Side-chain changes in a minibinder against a heme-degrading domain-containing protein

The binder covers a mixed surface on its target, a heme-degrading domain-containing protein from Phaffomycetaceae. Strands and loops form a largely hydrophobic patch, and beside it a mostly helical region presents aromatic rings among charged side chains. The 87-residue minibinder lays two helices over the patch and runs its N-terminal loop along the helical region.

Target sequence: MSNQLSVETLLQQEAQLTIPQLDAATAFSIGSGALTYAADQYNGKSVVIDITAVSGATLFRAYQGQIQPDNELWVKKKRNTTIRYETSSLRFGKELASKGRTLADKGLDPLEYTNYGGSFPLRLRNAPHITIAVLTVSGLQDHQDHDVAVNAIKNVFKIETTY

Starting binder sequence: SADGPQSFEDDDEPLTDEQFERHRARFIGFVAVSFAFFAQHVERALASGDPGGARAAIERYLAVFLRAIEALRQIFLARLARYLRSQ

Computed backbone of the complex, before any changes:
Amino acid sequence: MSNQLSVETLLQQEAQLTIPQLDAATAFSIGSGALTYAADQYNGKSVVIDITAVSGATLFRAYQGQIQPDNELWVKKKRNTTIRYETSSLRFGKELASKGRTLADKGLDPLEYTNYGGSFPLRLRNAPHITIAVLTVSGLQDHQDHDVAVNAIKNVFKIETTY
Amino acid sequence: SADGPQSFEDDDEPLTDEQFERHRARFIGFVAVSFAFFAQHVERALASGDPGGARAAIERYLAVFLRAIEALRQIFLARLARYLRSQ
């Protein structure tokens, strides 16, 4: 998969990769799908997968490889970014870069937010503009973390995309 | 999409009417979706035939709903304040 995704393609991913429902079984399917994809595409790499509802409830957490001391910090930063800006963290980073801006220029604490990809808004198919949970992947390069997230959703729900 | 590809507004910039309307609609929509989940869980709990279990479940689902609203409340109020400054 190309790591030069346009902002328009990222917007289409966010609009099209919606889920039918959010419950324990669906969170497990998505999280397991992310692990399967990471094992296949990034074998031997350390990766954390997290699904957390906007309420703060953890719905899925798992690891491939070594657990890293900063996993929780990066998961939190990426999730916070997706919740606040209603966007994948990869798209947030690309849009910020296109303006020549930094987190500091926006007044954002770099311990709480990030411009690195890997978090993706989970939105219900019947409410596709409303983020109810966040799928977060961390430990790879930011475009690879994003790749794991989008393909977990695409593969688990067999979504035919038009982008 | 309402805005299409976009640069995110800076936190210190005034919000346009269109930007604020989008934030308001998303926040109201989030509240509605969260309430619908709560209401469905209440209905399931009441149908269980176990009044003590139902009460405990409803209290837990209410707490989840309130935490969901609290998670976005500060973000929305900050956006409201930015919008009102531009009026």
């Amino acid at each position: 998969m190309s790591n030069q995704l346009s902002v328009e393609t990222l917007l289409q991913q966010e609009a099209q990769l919606t889920i039918p429902q959010l419950d324990a079984a669906t969170a497990f399917s998505i999280g397991s799908g992310a692990l399967t994809y990471a094992a296949d595409q990034y074998n031997g790499k350390s990766v954390v997968i997290d699904i957390t509802a906007v309420s703060g409830a953890t719905l899925f957490r798992a690891y491939q490889g070594q657990i890293q001391p900063d996993n929780e910090l990066w998961v939190k930063k990426k999730r916070n970014t997706t919740i606040r800006y209603e966007t994948s963290s990869l798209r947030f980073g690309k849009e910020l870069a296109s303006k020549g801006r930094t987190l500091a220029d926006k007044g954002l604490d770099p311990l709480e937010y990030t411009n690195y990809g890997g978090s993706f808004p989970l939105r219900l198919r019947n409410a596709p503009h409303i983020t109810i949970a966040v799928l977060t992947v961390s430990g790879l390069q930011d475009h690879q973390d994003h790749d794991v997230a989008v393909n977990a959703i695409k593969n688990v729900f067999k979504i035919e995309t038009t982008y | 999409s309402a805005d299409g590809p976009q640069s995110f507004e800076d936190d210190d910039e005034p919000l346009t009417d269109e930007q604020f309307e989008r934030h308001r609609a998303r926040f109201i929509g989030f509240v509605a979706v969260s309430f619908a989940f709560f209401a469905q869980h209440v209905e399931r709990a009441l149908a269980s035939g176990d009044p003590g279990g139902a009460r405990a479940a409803i209290e837990r689902y209410l707490a989840v709903f309130l935490r969901a609203i609290e998670a976005l409340r500060q973000i929305f109020l900050a956006r409201l304040a930015r919008y009102l400054r531009s009026q």

All structures and outcomes here are model predictions, untested by experiment. Each mutant is made from the baseline, the best design so far, and compared with it.

Mutant 1. Phe8Glu appears to impair predicted binding. In the starting binder's loop, Phe8 rests against target Tyr85, Thr87, Phe92 and Glu95, and its backbone hydrogen-bonds to target Lys99. The mutant cannot be placed reliably, so its contacts are unknown. Glutamate probably suits this partly aromatic site poorly, giving up the ring and bringing a negative charge near target Glu95. The baseline stays.

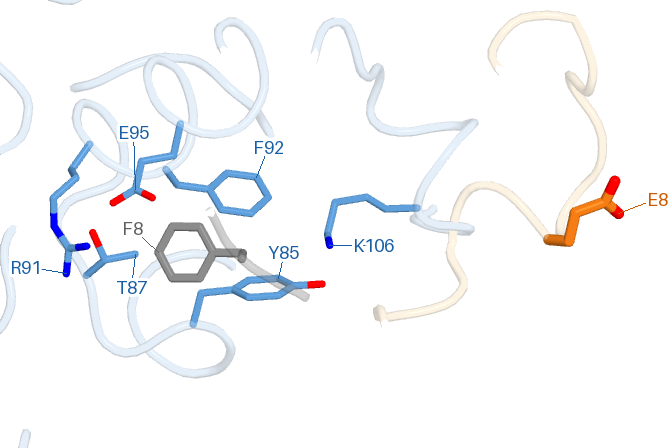
Phe8Glu laid onto the baseline pose, with the old side chain gray, the new one orange, and target residues including Tyr85, Phe92 and Glu95 blue. These views use one predicted model apiece and draw its polar contacts as dashes; only those that persist from model to model count as bonds in the text.

Mutant 2. The likely effect of Asp10Thr, Phe30Asp and Leu72Arg together is weaker computed binding. In the baseline, loop residue Asp10 forms salt bridges with target Arg101 and Lys106. Phe30 in helix 1 touches target Val54 and Ile130, and Leu72 in helix 2 also meets Val54. No dependable pose emerges for the mutant. Lost charge pairing or new charges on a hydrophobic surface could each be responsible, and none of the changes is kept.

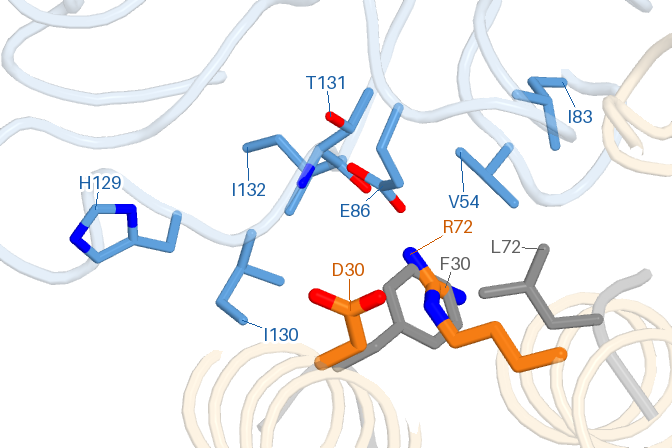
Phe30Asp and Leu72Arg laid onto the baseline pose, with target residues including Val54, Glu86 and Ile130.

Mutant 3. If Ala78Glu is made, the baseline is predicted to be outperformed. Ala78, in binder helix 2, has no steady contact with the target, whereas the longer, negatively charged glutamate forms a salt bridge with target Arg84. That pairing plausibly explains the gain, even though binder Arg26 now lies near the like-charged target Arg123. This mutant becomes the baseline.

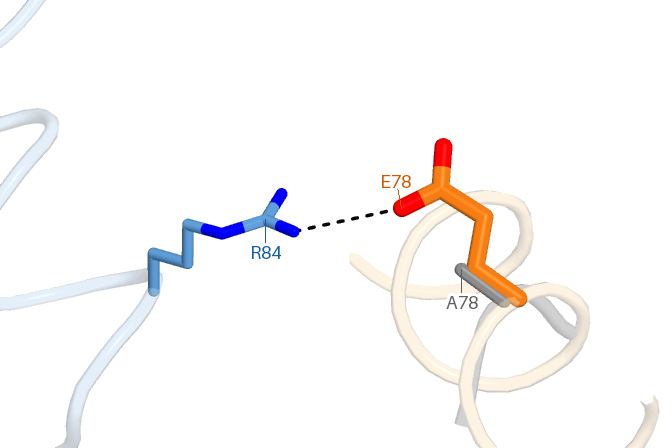
Ala78Glu with target Arg84.

Mutant 4. When Asp3Ala and Val33Ala are introduced, predicted binding is greatly weakened. Binder Asp3, in the loop, has no lasting target contact, while Val33 in helix 1 leans on target Ile130. Alanine could loosen that packing, but the mutant has no reliable pose, and the loss cannot be assigned to either change. Both are dropped.

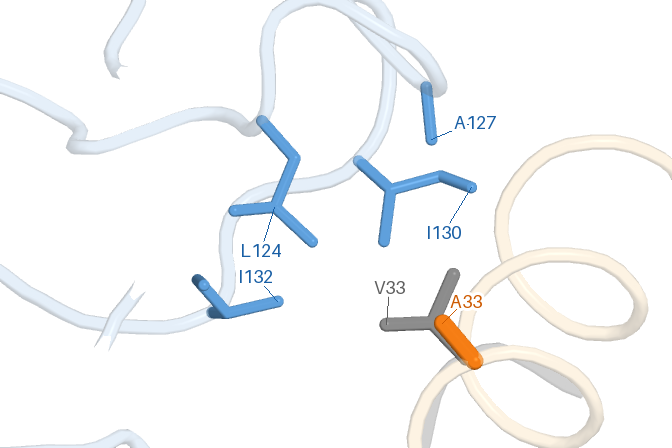
Val33Ala with target Leu124, Ala127, Ile130 and Ile132.

Mutant 5. Built from the baseline with Phe8Asn and Glu78Gly, this mutant is predicted to be much the weaker binder. It gives up both the ring that lies against target Tyr85 and Phe92 and the salt bridge to target Arg84. Glycine also tends to destabilize helices. Any of these may contribute, since the mutant's placement is too uncertain to show new contacts. The baseline stands.

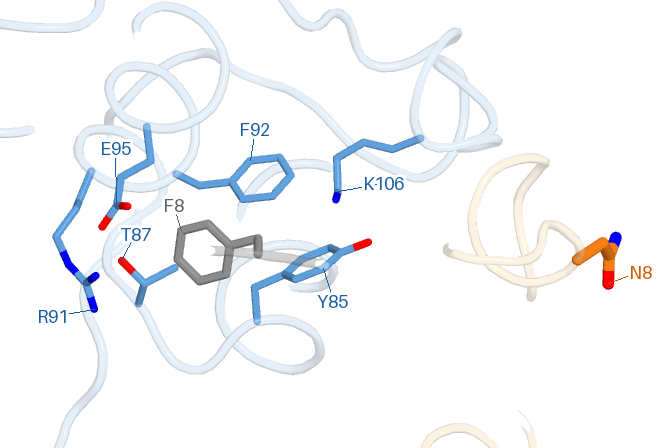
Phe8Asn laid onto the baseline pose, with target residues including Tyr85, Phe92 and Glu95.

Mutant 6. Pro5Ala, Ala68Ser and Ala71Leu together appear to impair modelled binding severely. Binder Pro5, in the loop, sits against target Val7 and Leu11. In helix 2, Ala68 meets target Ser55, and Ala71 grazes target Val54. The mutant yields no trustworthy pose. Removing proline may loosen the loop, or the larger helix side chains may crowd the interface. The changes are set aside.

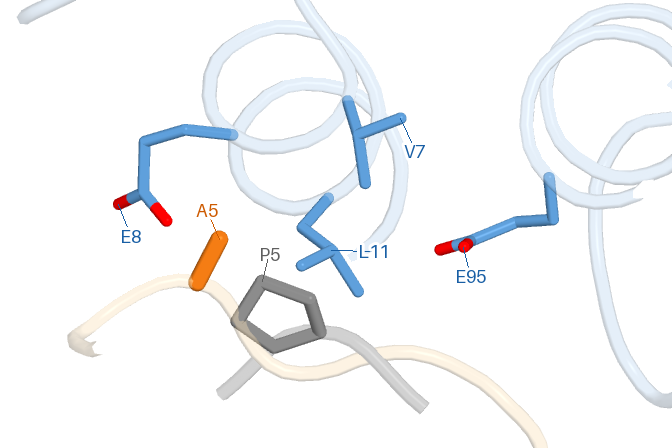
Pro5Ala with target Val7, Glu8, Leu11 and Glu95.

Mutant 7. The expected effect of Asp10Pro with Asp11Gln is that binding gets far weaker. In the baseline loop, Asp10 pairs with target Arg101 and Lys106, and Asp11 with target Arg84. The mutant, which cannot be positioned with confidence, loses both charges and gains a backbone restraint from proline. Either effect could matter, and the baseline keeps its aspartates.

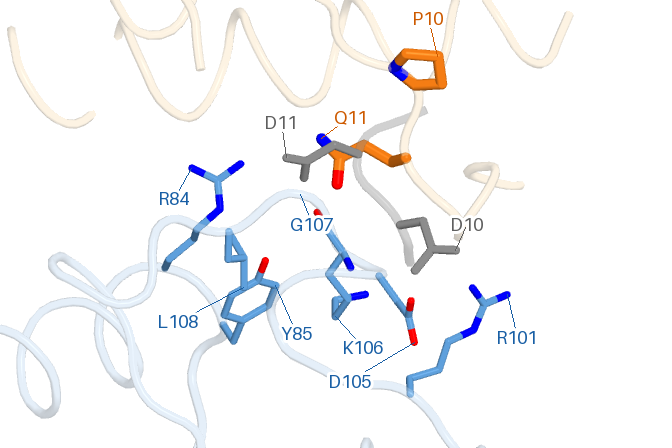
Asp10Pro and Asp11Gln laid onto the baseline pose, with target residues including Arg84, Arg101 and Lys106.

Mutant 8. If Ser7Glu and Tyr61Glu go ahead, the baseline is expected to be outperformed by a wide margin. Binder Ser7 only brushes target Glu95 and Lys99, and Glu7 has no steady partner. Position 61, in helix 2, has none before or after. Elsewhere, the backbone of binder Gln6 gains a hydrogen bond to target Arg91, and binder Phe8 adds packing against target Leu96 and Lys99. Binder Arg26 moves away from the like charge of target Arg123 but stops packing against Glu86, and binder Asp10 loses its bridge to target Lys106. A better-seated loop may be the reason, although the new side chains' own contacts do not explain the gain. Both changes are carried forward.

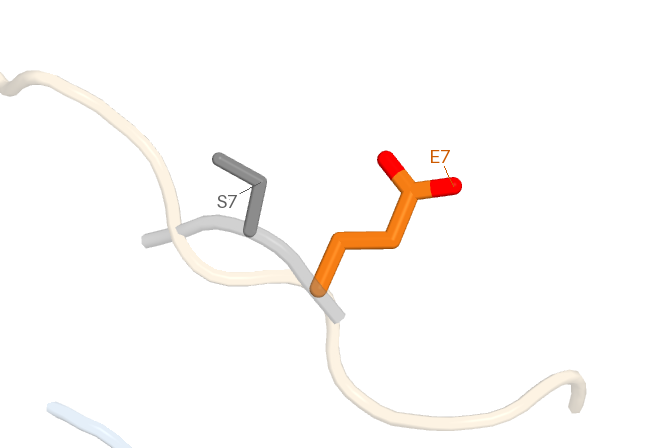
Ser7Glu, with the old binder laid onto the new pose and no target residue close enough to draw.

Mutant 9. When Phe65Thr is introduced, computed binding is weakened. Neither side chain at this helix 2 position touches the target steadily. However, binder Gln6 loses its hydrogen bond to target Arg91, and binder Arg26 loses a salt bridge with target Glu86, which suggests an indirect effect on how the binder sits. The baseline is unchanged.

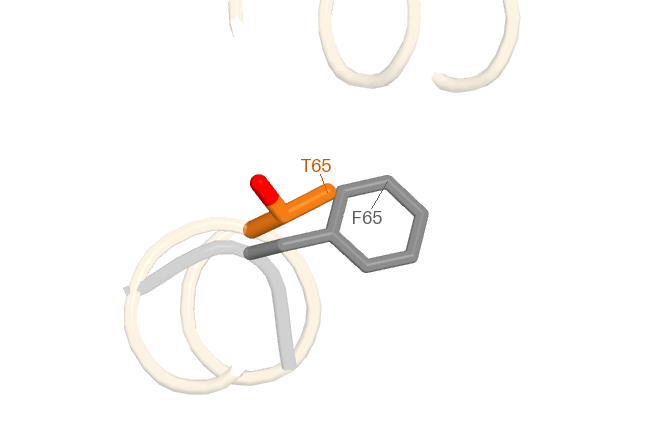
Phe65Thr, with no target residue near enough to draw.

Mutant 10. The mutant combining Val64Gln and Phe65Thr is predicted to be a weaker binder than the baseline. In helix 2, Val64 skims target Ser55, and Gln64 only skims Ser55 and Ala57, while Thr65 has no steady contact. The same bonds to target Arg91 and Glu86 disappear, as does binder Ala71's contact with target Val54, although binder Arg26 gains packing against Glu86. Adding glutamine does not seem to compensate for Phe65Thr here, and the baseline stays.

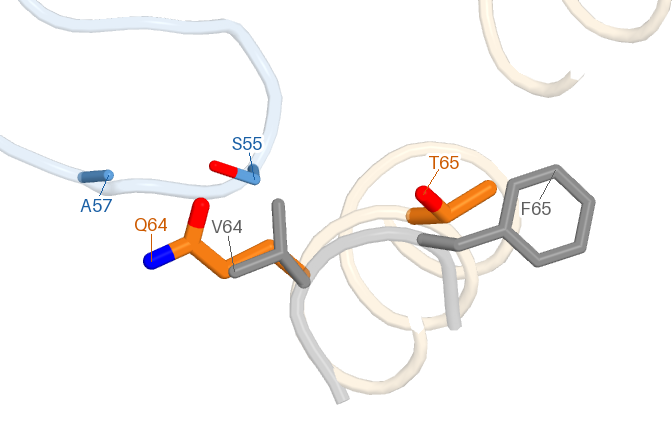
Val64Gln and Phe65Thr with target Ser55 and Ala57.

Mutant 11. Phe30Gln, Val64Gln and Phe65Thr together appear to improve predicted binding. Binder Phe30 lies against target Val54 and Ile130. Gln30 keeps the Val54 contact and hydrogen-bonds to target Glu86 and the backbone of Thr131. Binder Gln64 now packs against target Gly56 and bonds to its backbone, while Thr65 lightly touches target Ser55. Binder Arg26 gains packing with target Glu86 and a bond to the His129 backbone, and binder Val33 reaches target Ile132. The binder loop gives up some contacts with target Leu96 and Lys106.

Only Phe30Gln separates this design from mutant 10, so it makes the difference in this background. Its amide probably satisfies polar groups at the edge of the hydrophobic patch, as a phenyl ring cannot. All three changes enter the baseline.

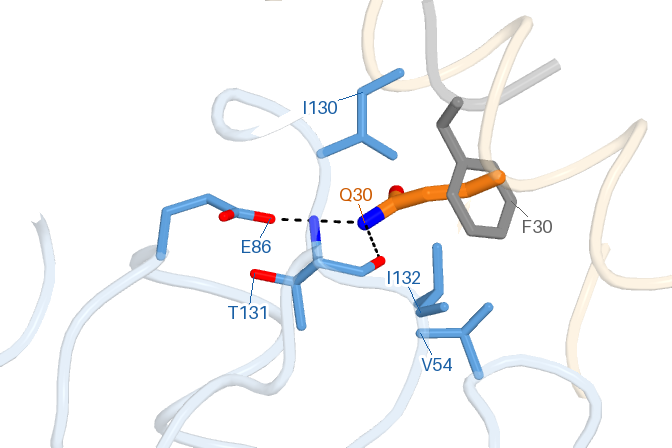
Phe30Gln with target Val54, Glu86, Ile130, Thr131 and Ile132.

Mutant 12. The likely effect of Glu78Asp is that modelled binding gets neither stronger nor weaker. In this baseline, Glu78 has only marginal contact with target Arg84, whereas Asp78 forms a salt bridge with it. Either acid seems acceptable, perhaps because water competes for such pairings and limits the reward for a closer one. Glu78 is retained.

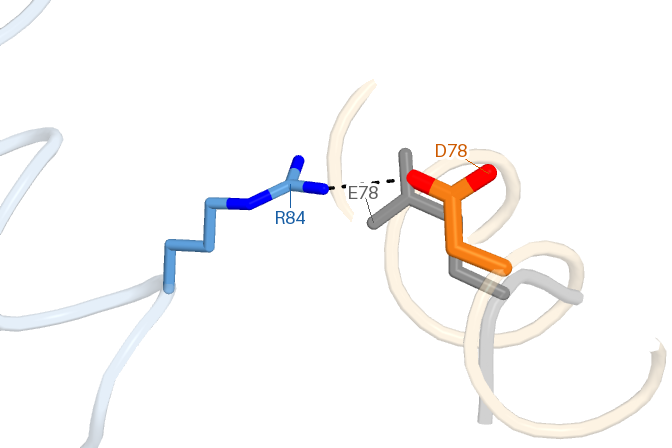
Glu78Asp with target Arg84.

Mutant 13. If Gln6Pro and Val33Ala are made, the baseline is predicted to be roughly matched. In the binder loop, Pro6 keeps Gln6's glancing contacts with target Leu11 and Arg91 but not His129. Ala33 still packs against target Ile132, as Val33 does. Alanine is therefore tolerated here, so the loss in mutant 4 may reflect Asp3Ala or the different surrounding sequence. Neither change is adopted.

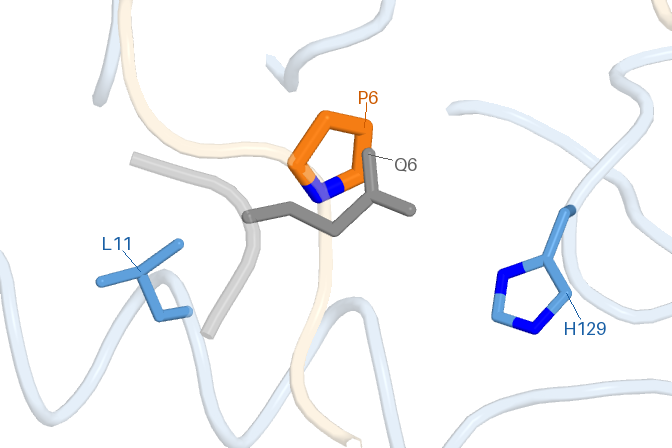
Gln6Pro with target Leu11 and His129.

Mutant 14. When Asp11Met is introduced, predicted binding is left essentially unchanged. In this baseline, Asp11 touches and hydrogen-bonds to target Tyr85 and forms a salt bridge with Lys106. Methionine instead lies against target Tyr85, Lys106 and Leu108, so nonpolar packing apparently makes up for the lost polar bonds. Asp11 stays.

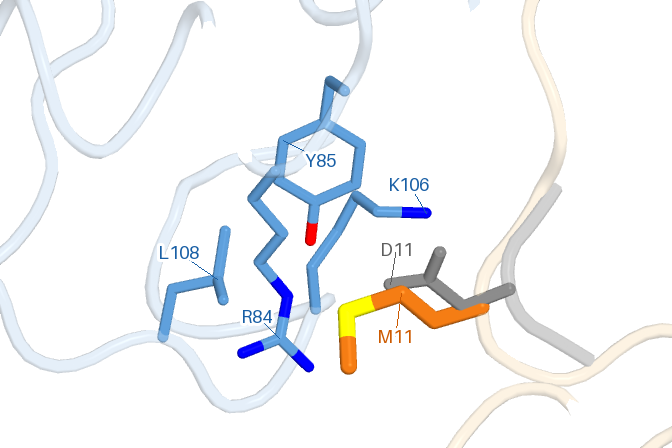
Asp11Met with target Arg84, Tyr85, Lys106 and Leu108.

Mutant 15. Built with Phe8Ile, Gln64Ile and Ile75Glu, this mutant is computed to be a weaker binder than the baseline. Binder Ile8 contacts target Tyr85, Thr87, Phe92 and Glu95, with a backbone hydrogen bond to Glu95, but lacks Phe8's packing against target Lys99. Ile64 still touches target Gly56 but loses the hydrogen bond. Glu75, in helix 2, rests on target Arg84 as Ile75 does, without forming a salt bridge. Binder Arg26 and Gln30 also lose their hydrogen bonds to target His129 and Glu86, respectively. The missing bonds may explain the decline, though no single change can be blamed, and none is kept.

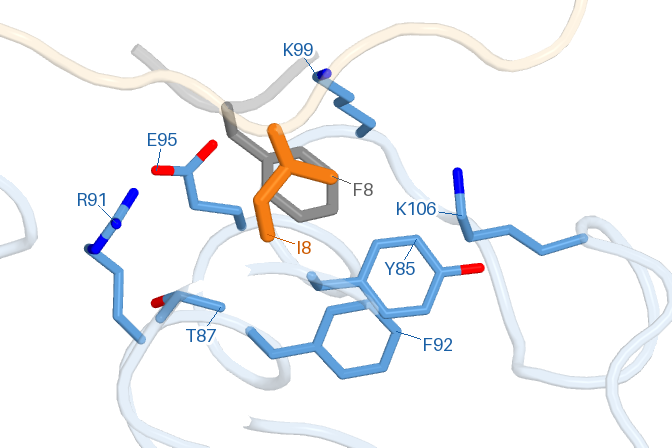
Phe8Ile with target residues including Tyr85, Phe92, Glu95 and Lys99.

The best design overall is mutant 11, which has a confidently modelled interface and is predicted to bind far better than the start. It carries Ser7Glu, Phe30Gln, Tyr61Glu, Val64Gln, Phe65Thr and Ala78Glu.

Final binder sequence: SADGPQEFEDDDEPLTDEQFERHRARFIGQVAVSFAFFAQHVERALASGDPGGARAAIERELAQTLRAIEALRQIFLERLARYLRSQ

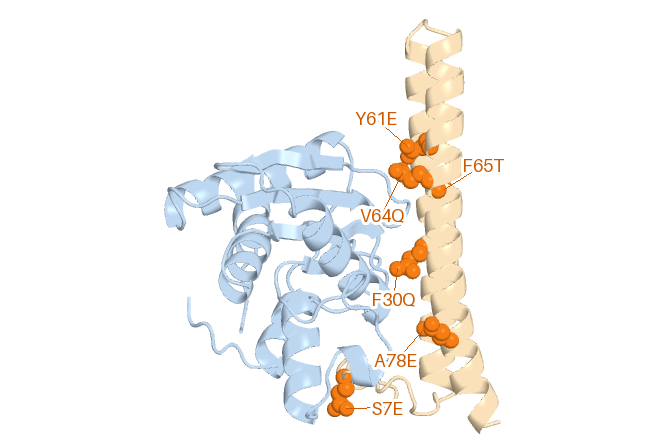
The final complex, with the target pale blue, the binder pale orange, and side chains that differ from the start as orange spheres.

In the binder's loop, the predictions favor phenylalanine at position 8, against target Phe92, Glu95 and Lys99. Position 11 can meet target Tyr85 and Lys106 with either aspartate or methionine. Glutamates at loop position 7 and helix position 61 are favored as a pair, although neither shows a steady target contact.

In helix 1, the predictions favor glutamine at position 30, joining Arg26 in binding target Glu86 and the backbone of the loop containing His129 and Thr131. Binder position 33 can cover target Ile132 with valine or, in some backgrounds, alanine, while Phe37 covers target Leu22, Ala53 and Leu59. The small binder residues Ser34 and Ala68 meet target Ser55. In helix 2, Gln64 bonds to target Gly56 when Gln30 is present, and Ile75, Arg79 and an acid at position 78 gather around target Arg84.

The predictions disfavor polar replacements for binder Phe8, and Phe65Thr without Gln30. With less certainty, because the changes come in groups, they also argue against putting charges at binder positions 30 and 72, enlarging positions 68 and 71, or replacing Asp10 and Asp11 at once.